# Editing a minibinder against a MarR family regulator

The target is a MarR family winged helix-turn-helix transcriptional regulator from Streptomyces avermitilis.

Target sequence: MPGGPGNRRIAGSWPGESCRWALATDLFAARIEAYELKPKHVGLMVVLDAGRASSQLEVAGVMGVAPSLVVALADHLEKLGAIRRVRDSIDRRRQLLTLTEHGRELLTACGKLAQSADTEFAADLTAAESAVLSGLLERLGARQGLPTAATDH

Starting binder, 67 residues: MSRLDRDIRGILRSREIAAGMVRDLARRIGLSEEEQRVLRPIIAKLVFRRALEGYLAERARERARAQ

Every structure and effect described here is a computer prediction, not a measurement.

## Step 1: Tyr55→Leu

Is Tyr55→Leu predicted to bind more strongly or weakly than the starting design?

Result: Far more weakly, so Tyr55 stays. On binder helix 2, this tyrosine lies against target Val46, Asp49 and Ala50, hydrogen-bonding to Asp49 and the Ala50 backbone. Leucine lacks both ring and hydroxyl, which may explain the loss, though the variant cannot be placed reliably.

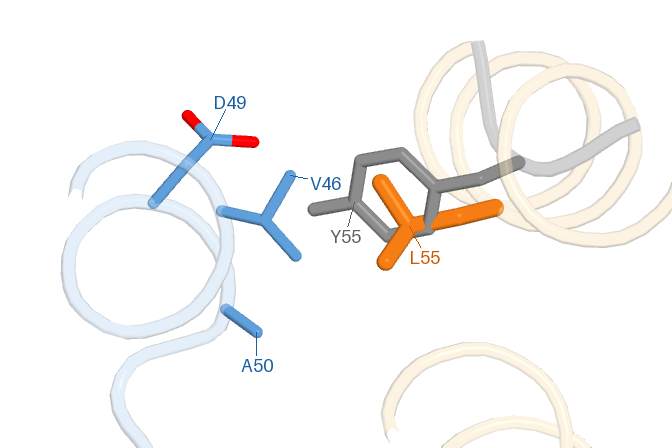
Tyr55→Leu beside target Val46, Asp49 and Ala50, with the old side chain gray, the new orange and target residues blue. Here and below, any dashes link polar atoms that lie close in one sampled model; the text follows the consensus of the predictions, so the two can differ.

## Step 2: Arg6→Tyr

Does Arg6→Tyr make a better predicted binder than the working design?

Result: No, they are on par, and Arg6 stays. The pose shifts, but neither side chain at this helix 1 position touches the target consistently.

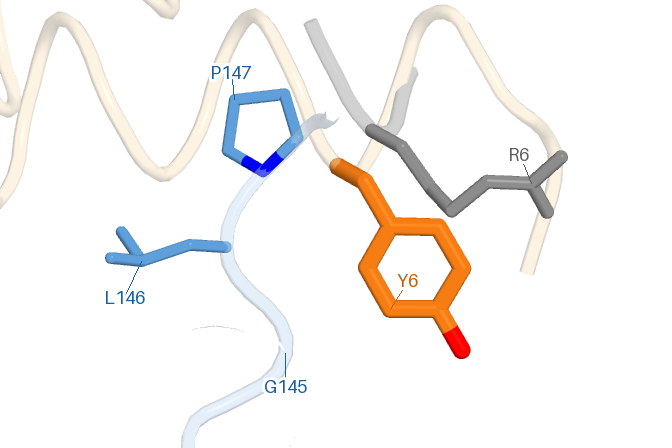
Arg6→Tyr near target Gly145, Leu146 and Pro147.

## Step 3: Met21→Trp

If Met21→Trp were the only difference, would predicted binding remain the same?

Result: Yes, roughly, so Met21 stays. On helix 1, methionine has no lasting contact here, while tryptophan reaches target Leu140. An added hydrophobic contact need not improve a design.

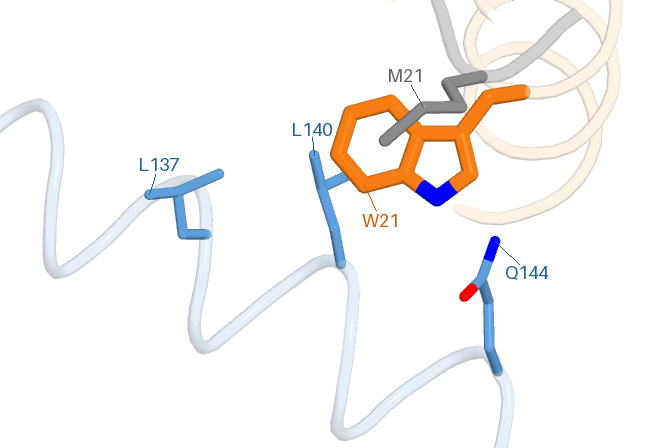
Met21→Trp near target Leu137, Leu140 and Gln144.

## Step 4: Glu53→Gln

Which way does predicted binding move with Glu53→Gln?

Result: Sharply upward, and this becomes the working design. On helix 2, both residues rest against target Ala114 and Gln115. Glutamate hydrogen-bonds to the Gln115 backbone but puts negative charge near target Asp118; neutral glutamine hydrogen-bonds to Asp118 instead. Relieving repulsion may help in this setting, but the pose also shifts, so the cause may not be purely local.

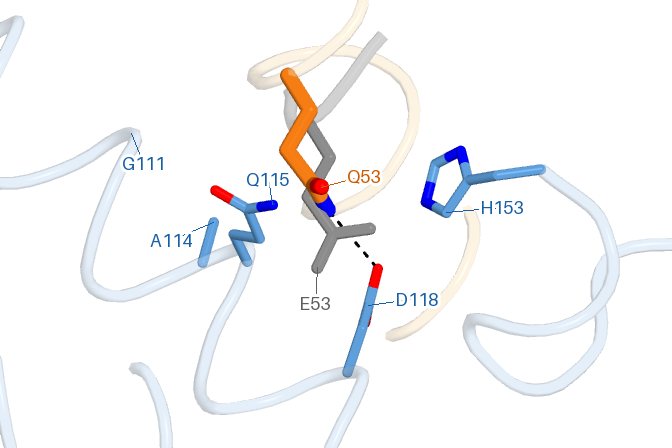
Glu53→Gln with target Ala114, Gln115 and Asp118.

## Step 5: Gln67→Ala

Is Gln67→Ala bad news for predicted binding?

Result: No, it is neutral, and Gln67 stays. Neither residue at the binder's tail engages the target. Contacts appear elsewhere, including binder Glu35 against target Trp14, without evident benefit.

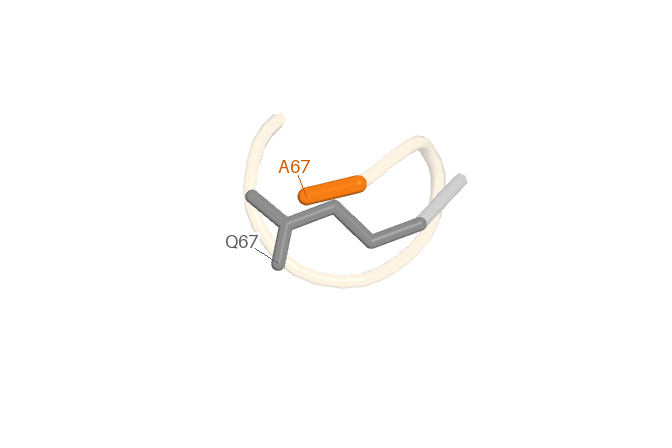
Gln67→Ala, with the old binder overlaid on the new pose and no target residue close enough to draw.

## Step 6: Arg28→Lys

Is Arg28→Lys expected to hold the target as well as before?

Result: Yes, about as well, so Arg28 stays. On helix 1, arginine sits near target Arg143 and lysine near target Arg139. Either way, positive charge faces positive charge.

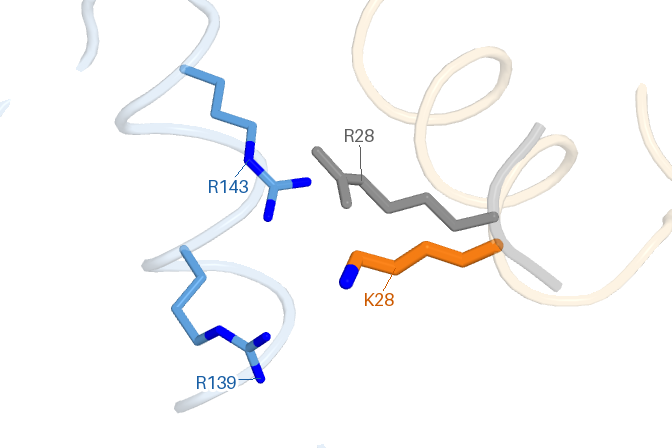
Arg28→Lys near target Arg139 and Arg143, with the old binder overlaid on the new pose.

## Step 7: Lys45→Gln

Is Lys45→Gln a stronger or weaker predicted binder?

Result: Stronger, and it becomes the working design. On helix 2, lysine touches target Thr25 and forms a salt bridge with Asp26; glutamine simply lies against Asp26. Helix 1 gains contacts with target Gln144 and Pro147, but those also appeared in step 6 without benefit. The salt bridge seems dispensable, and the contacts leave the gain unexplained.

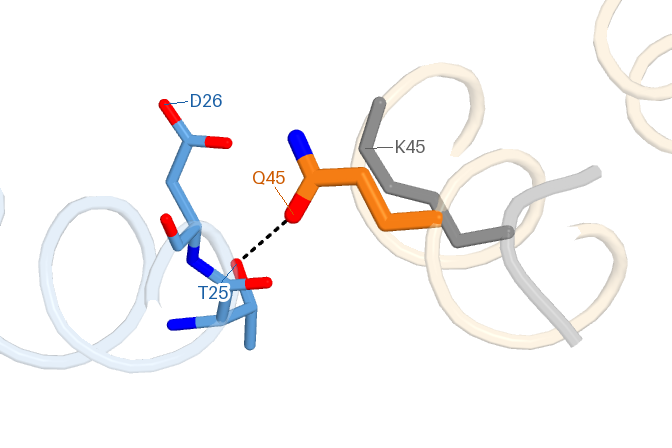
Lys45→Gln with target Thr25 and Asp26.

## Step 8: Asp7→Phe/Arg13→Phe/Arg49→Ile

Does Asp7→Phe/Arg13→Phe/Arg49→Ile give a better predicted binder?

Result: Yes, and all three edits enter the working design. On helix 1, Phe7 settles against target Pro147, which aspartate only grazed, and Phe13 trades arginine's hydrogen bonds to the target's Val62 and Met63 backbone for packing against Met63. On helix 2, Ile49 keeps arginine's contacts with target Phe28, Ala114, Ala117 and Asp118, minus the Asp118 salt bridge. Hydrophobic side chains plausibly suit these largely nonpolar patches, but no single edit can be credited.

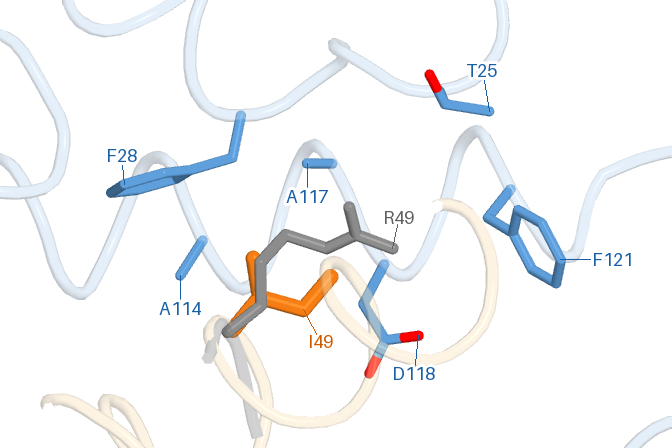
Arg49→Ile with target Phe28, Ala114, Ala117 and Asp118.

## Step 9: Arg59→Gln

With Arg59→Gln alone, would predicted binding stay the same?

Result: Yes, about the same, and Arg59 stays. On helix 2, glutamine keeps the hydrogen bond to the target's Asp49 backbone and replaces the Asp49 salt bridge with another hydrogen bond. Binder Arg63 picks up a salt bridge to Asp49, possibly compensating.

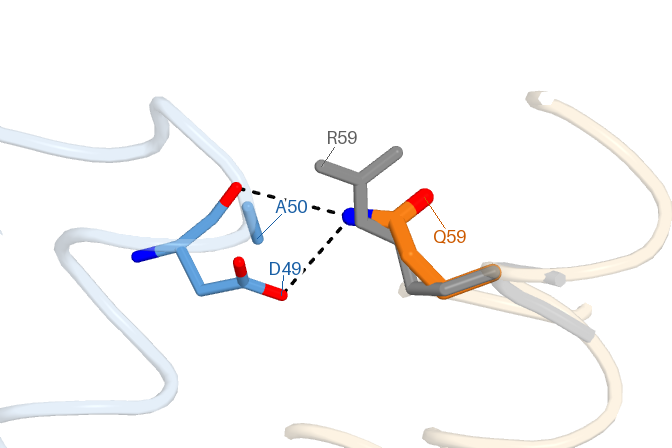
Arg59→Gln with target Asp49 and Ala50.

## Step 10: Arg3→Asn

In which direction does Arg3→Asn move predicted binding?

Result: Neither up nor down, so Arg3 stays. Early in helix 1, arginine lies against target Pro147 and hydrogen-bonds to the Thr148 backbone; asparagine only brushes Pro147. New contacts from binder Arg6 to target Gly145 and Leu146 may offset this.

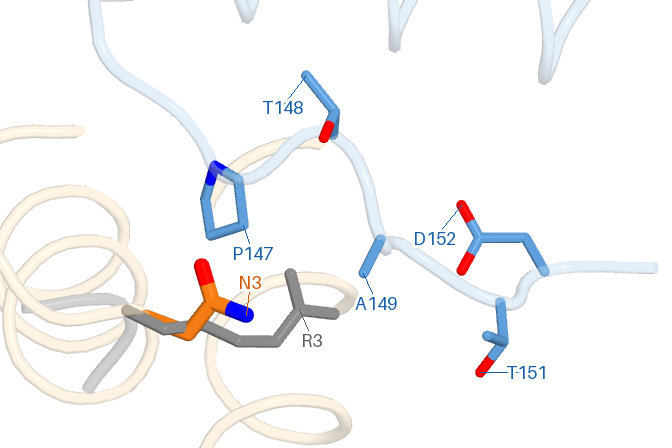
Arg3→Asn near target Pro147 and Thr148.

## Step 11: Met21→Ser/Glu34→Asn/Arg50→Lys

Is Met21→Ser/Glu34→Asn/Arg50→Lys bad news for predicted binding?

Result: Yes, it suffers, and the edits are dropped. Binder Met21 now nestles against target Leu137, Leu140 and Gly141, whereas small, polar serine only skims Leu140 and Gln144. On helix 2, Asn34 loses glutamate's faint touch on target Ser13. Lys50 keeps the salt bridge to target Asp118, but loses arginine's packing there and its hydrogen bond to Ser134. Positions 21 and 50 are plausible causes, though neither is isolated.

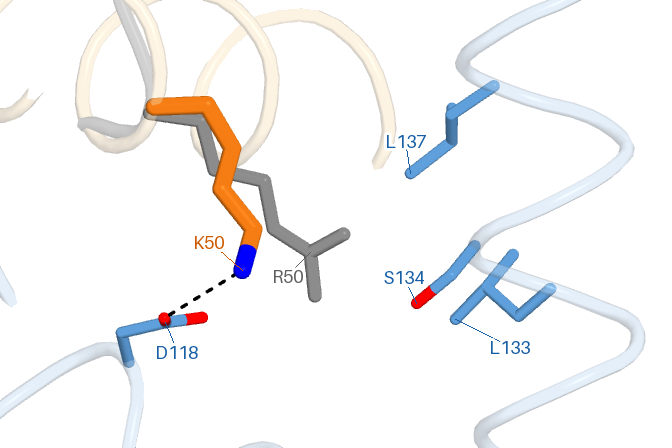
Arg50→Lys with target Asp118, Ser134 and Leu137.

## Step 12: Met1→Val/Pro41→Met/Leu52→Trp

Is Met1→Val/Pro41→Met/Leu52→Trp expected to hold on as well as before?

Result: No, far less well, and the edits are dropped. Binder position 1 has no lasting contact either way. On helix 2, Met41 weakens proline's contact with target Thr25. Binder Leu52 fits among target Phe28, Val42, Cys110 and Gly111; tryptophan loses Phe28 and reaches Val46 and Leu107. Binder residues 49, 50 and 53 also lose contacts. The bulky ring may displace the helix, but the proline edit could matter too.

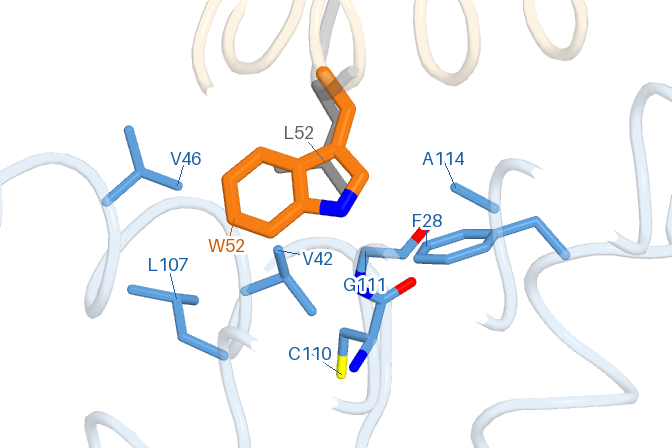
Leu52→Trp among target Phe28, Val42, Val46, Leu107, Cys110 and Gly111.

## Step 13: Leu52→Arg

Is Leu52→Arg predicted to bind more strongly or weakly?

Result: Far more weakly, so Leu52 stays. Arginine abandons leucine's pocket and touches only target Ala114, while binder Pro41 and Ile42 lose target Thr25. This nonpolar site probably accommodates a long, charged side chain poorly.

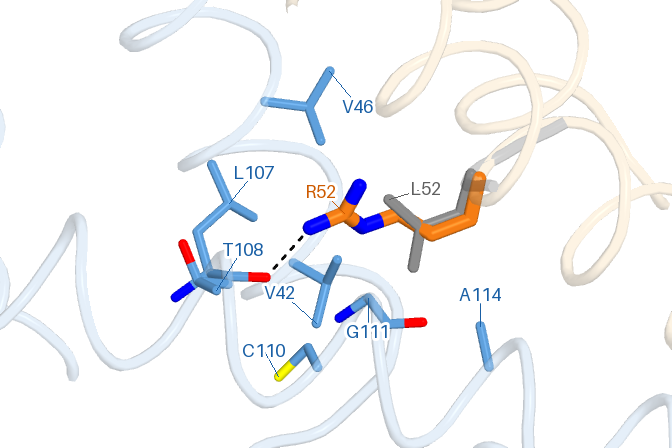
Leu52→Arg near target Val42, Cys110, Gly111 and Ala114.

## Step 14: Met1→Glu/Arg9→His/Ile11→Ser

Is the Met1→Glu/Arg9→His/Ile11→Ser version a better predicted binder?

Result: No, a far poorer one, and it is set aside. Binder position 1 again has no lasting contact. On helix 1, His9 loses arginine's slight touch on target Gln144, and Ser11 scarcely reaches target Val46, where isoleucine packed. Several helix 2 contacts also disappear. Lost hydrophobic packing at 11 is a reasonable suspect, but is not tested alone.

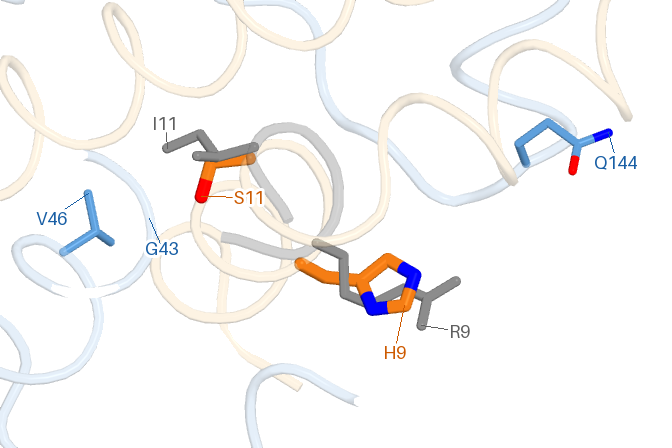
Ile11→Ser and Arg9→His with target Gly43, Val46 and Gln144.

## Step 15: Arg59→Ser

If only Arg59→Ser differed, would predicted binding remain the same?

Result: Yes, roughly, and Arg59 stays. Short serine gives up both the salt bridge and the backbone hydrogen bond to target Asp49. Together with step 9, this suggests those bonds contribute little.

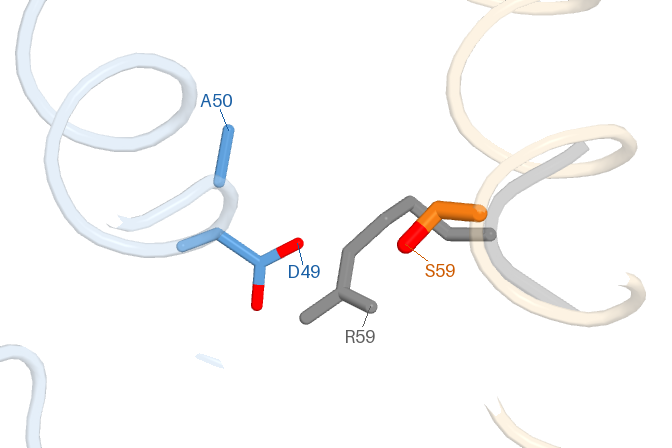
Arg59→Ser with target Asp49 and Ala50.

## Step 16: Gln53→Glu

Which way does Gln53→Glu move predicted binding?

Result: No clear way, so Gln53 stays. Glutamate still rests against target Ala114 and Gln115, but like charge replaces the hydrogen bond to Asp118. Reversing step 4 does not undo its large gain. Perhaps the intervening edits make this position matter less; the contacts do not settle it.

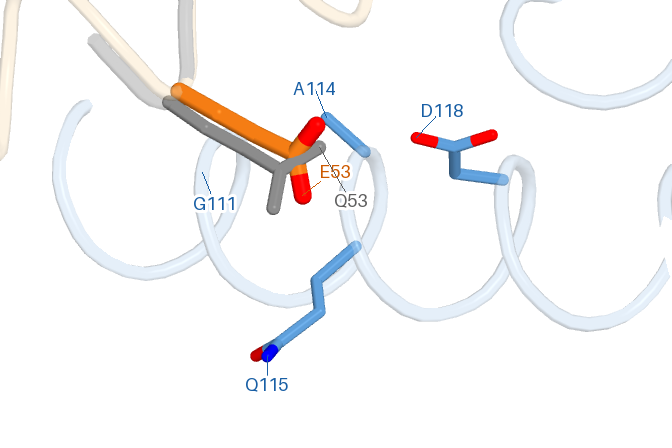
Gln53→Glu with target Ala114, Gln115 and Asp118.

## What this target wants

The best design comes from step 8. It carries Asp7→Phe/Arg13→Phe/Lys45→Gln/Arg49→Ile/Glu53→Gln, has a confidently modelled interface, and is predicted to bind far better than the start.

Final binder: MSRLDRFIRGILFSREIAAGMVRDLARRIGLSEEEQRVLRPIIAQLVFIRALQGYLAERARERARAQ

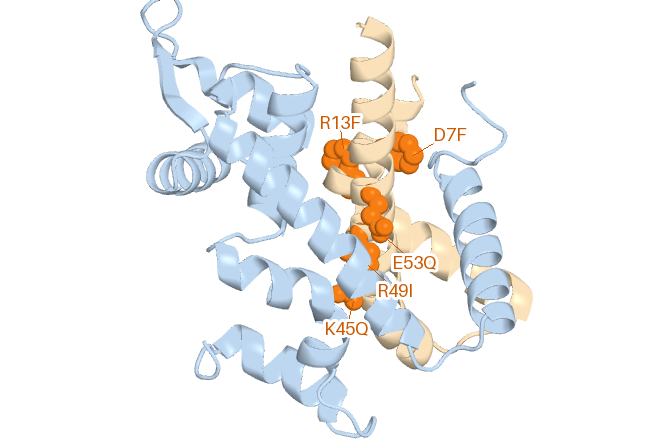
The final complex, target pale blue and binder pale orange, with side chains that differ from the start as orange spheres.

Single edits give the clearest evidence. The predictions favor binder Leu52 in the nonpolar pocket by target Phe28 and Val42, and binder Tyr55, whose ring and hydroxyl suit target Val46, Asp49 and Ala50. They prefer neutral glutamine at binder 45, and at 53 in the starting context.

Grouped edits point, less firmly, to hydrophobic residues at binder 7, 11, 13, 21 and 49, and to arginine at 50. Binder Leu12, Ile42, Leu46 and Phe48 add modelled hydrophobic packing but are untested. Positions 3, 6, 28, 59 and 67 tolerate the substitutions tried.

The predictions argue against charge at binder 52 and leucine at 55, and more tentatively against extra bulk at 52 or small polar residues at 11 and 21. Overall, they favor preserving well-fitted nonpolar contacts over preserving every salt bridge.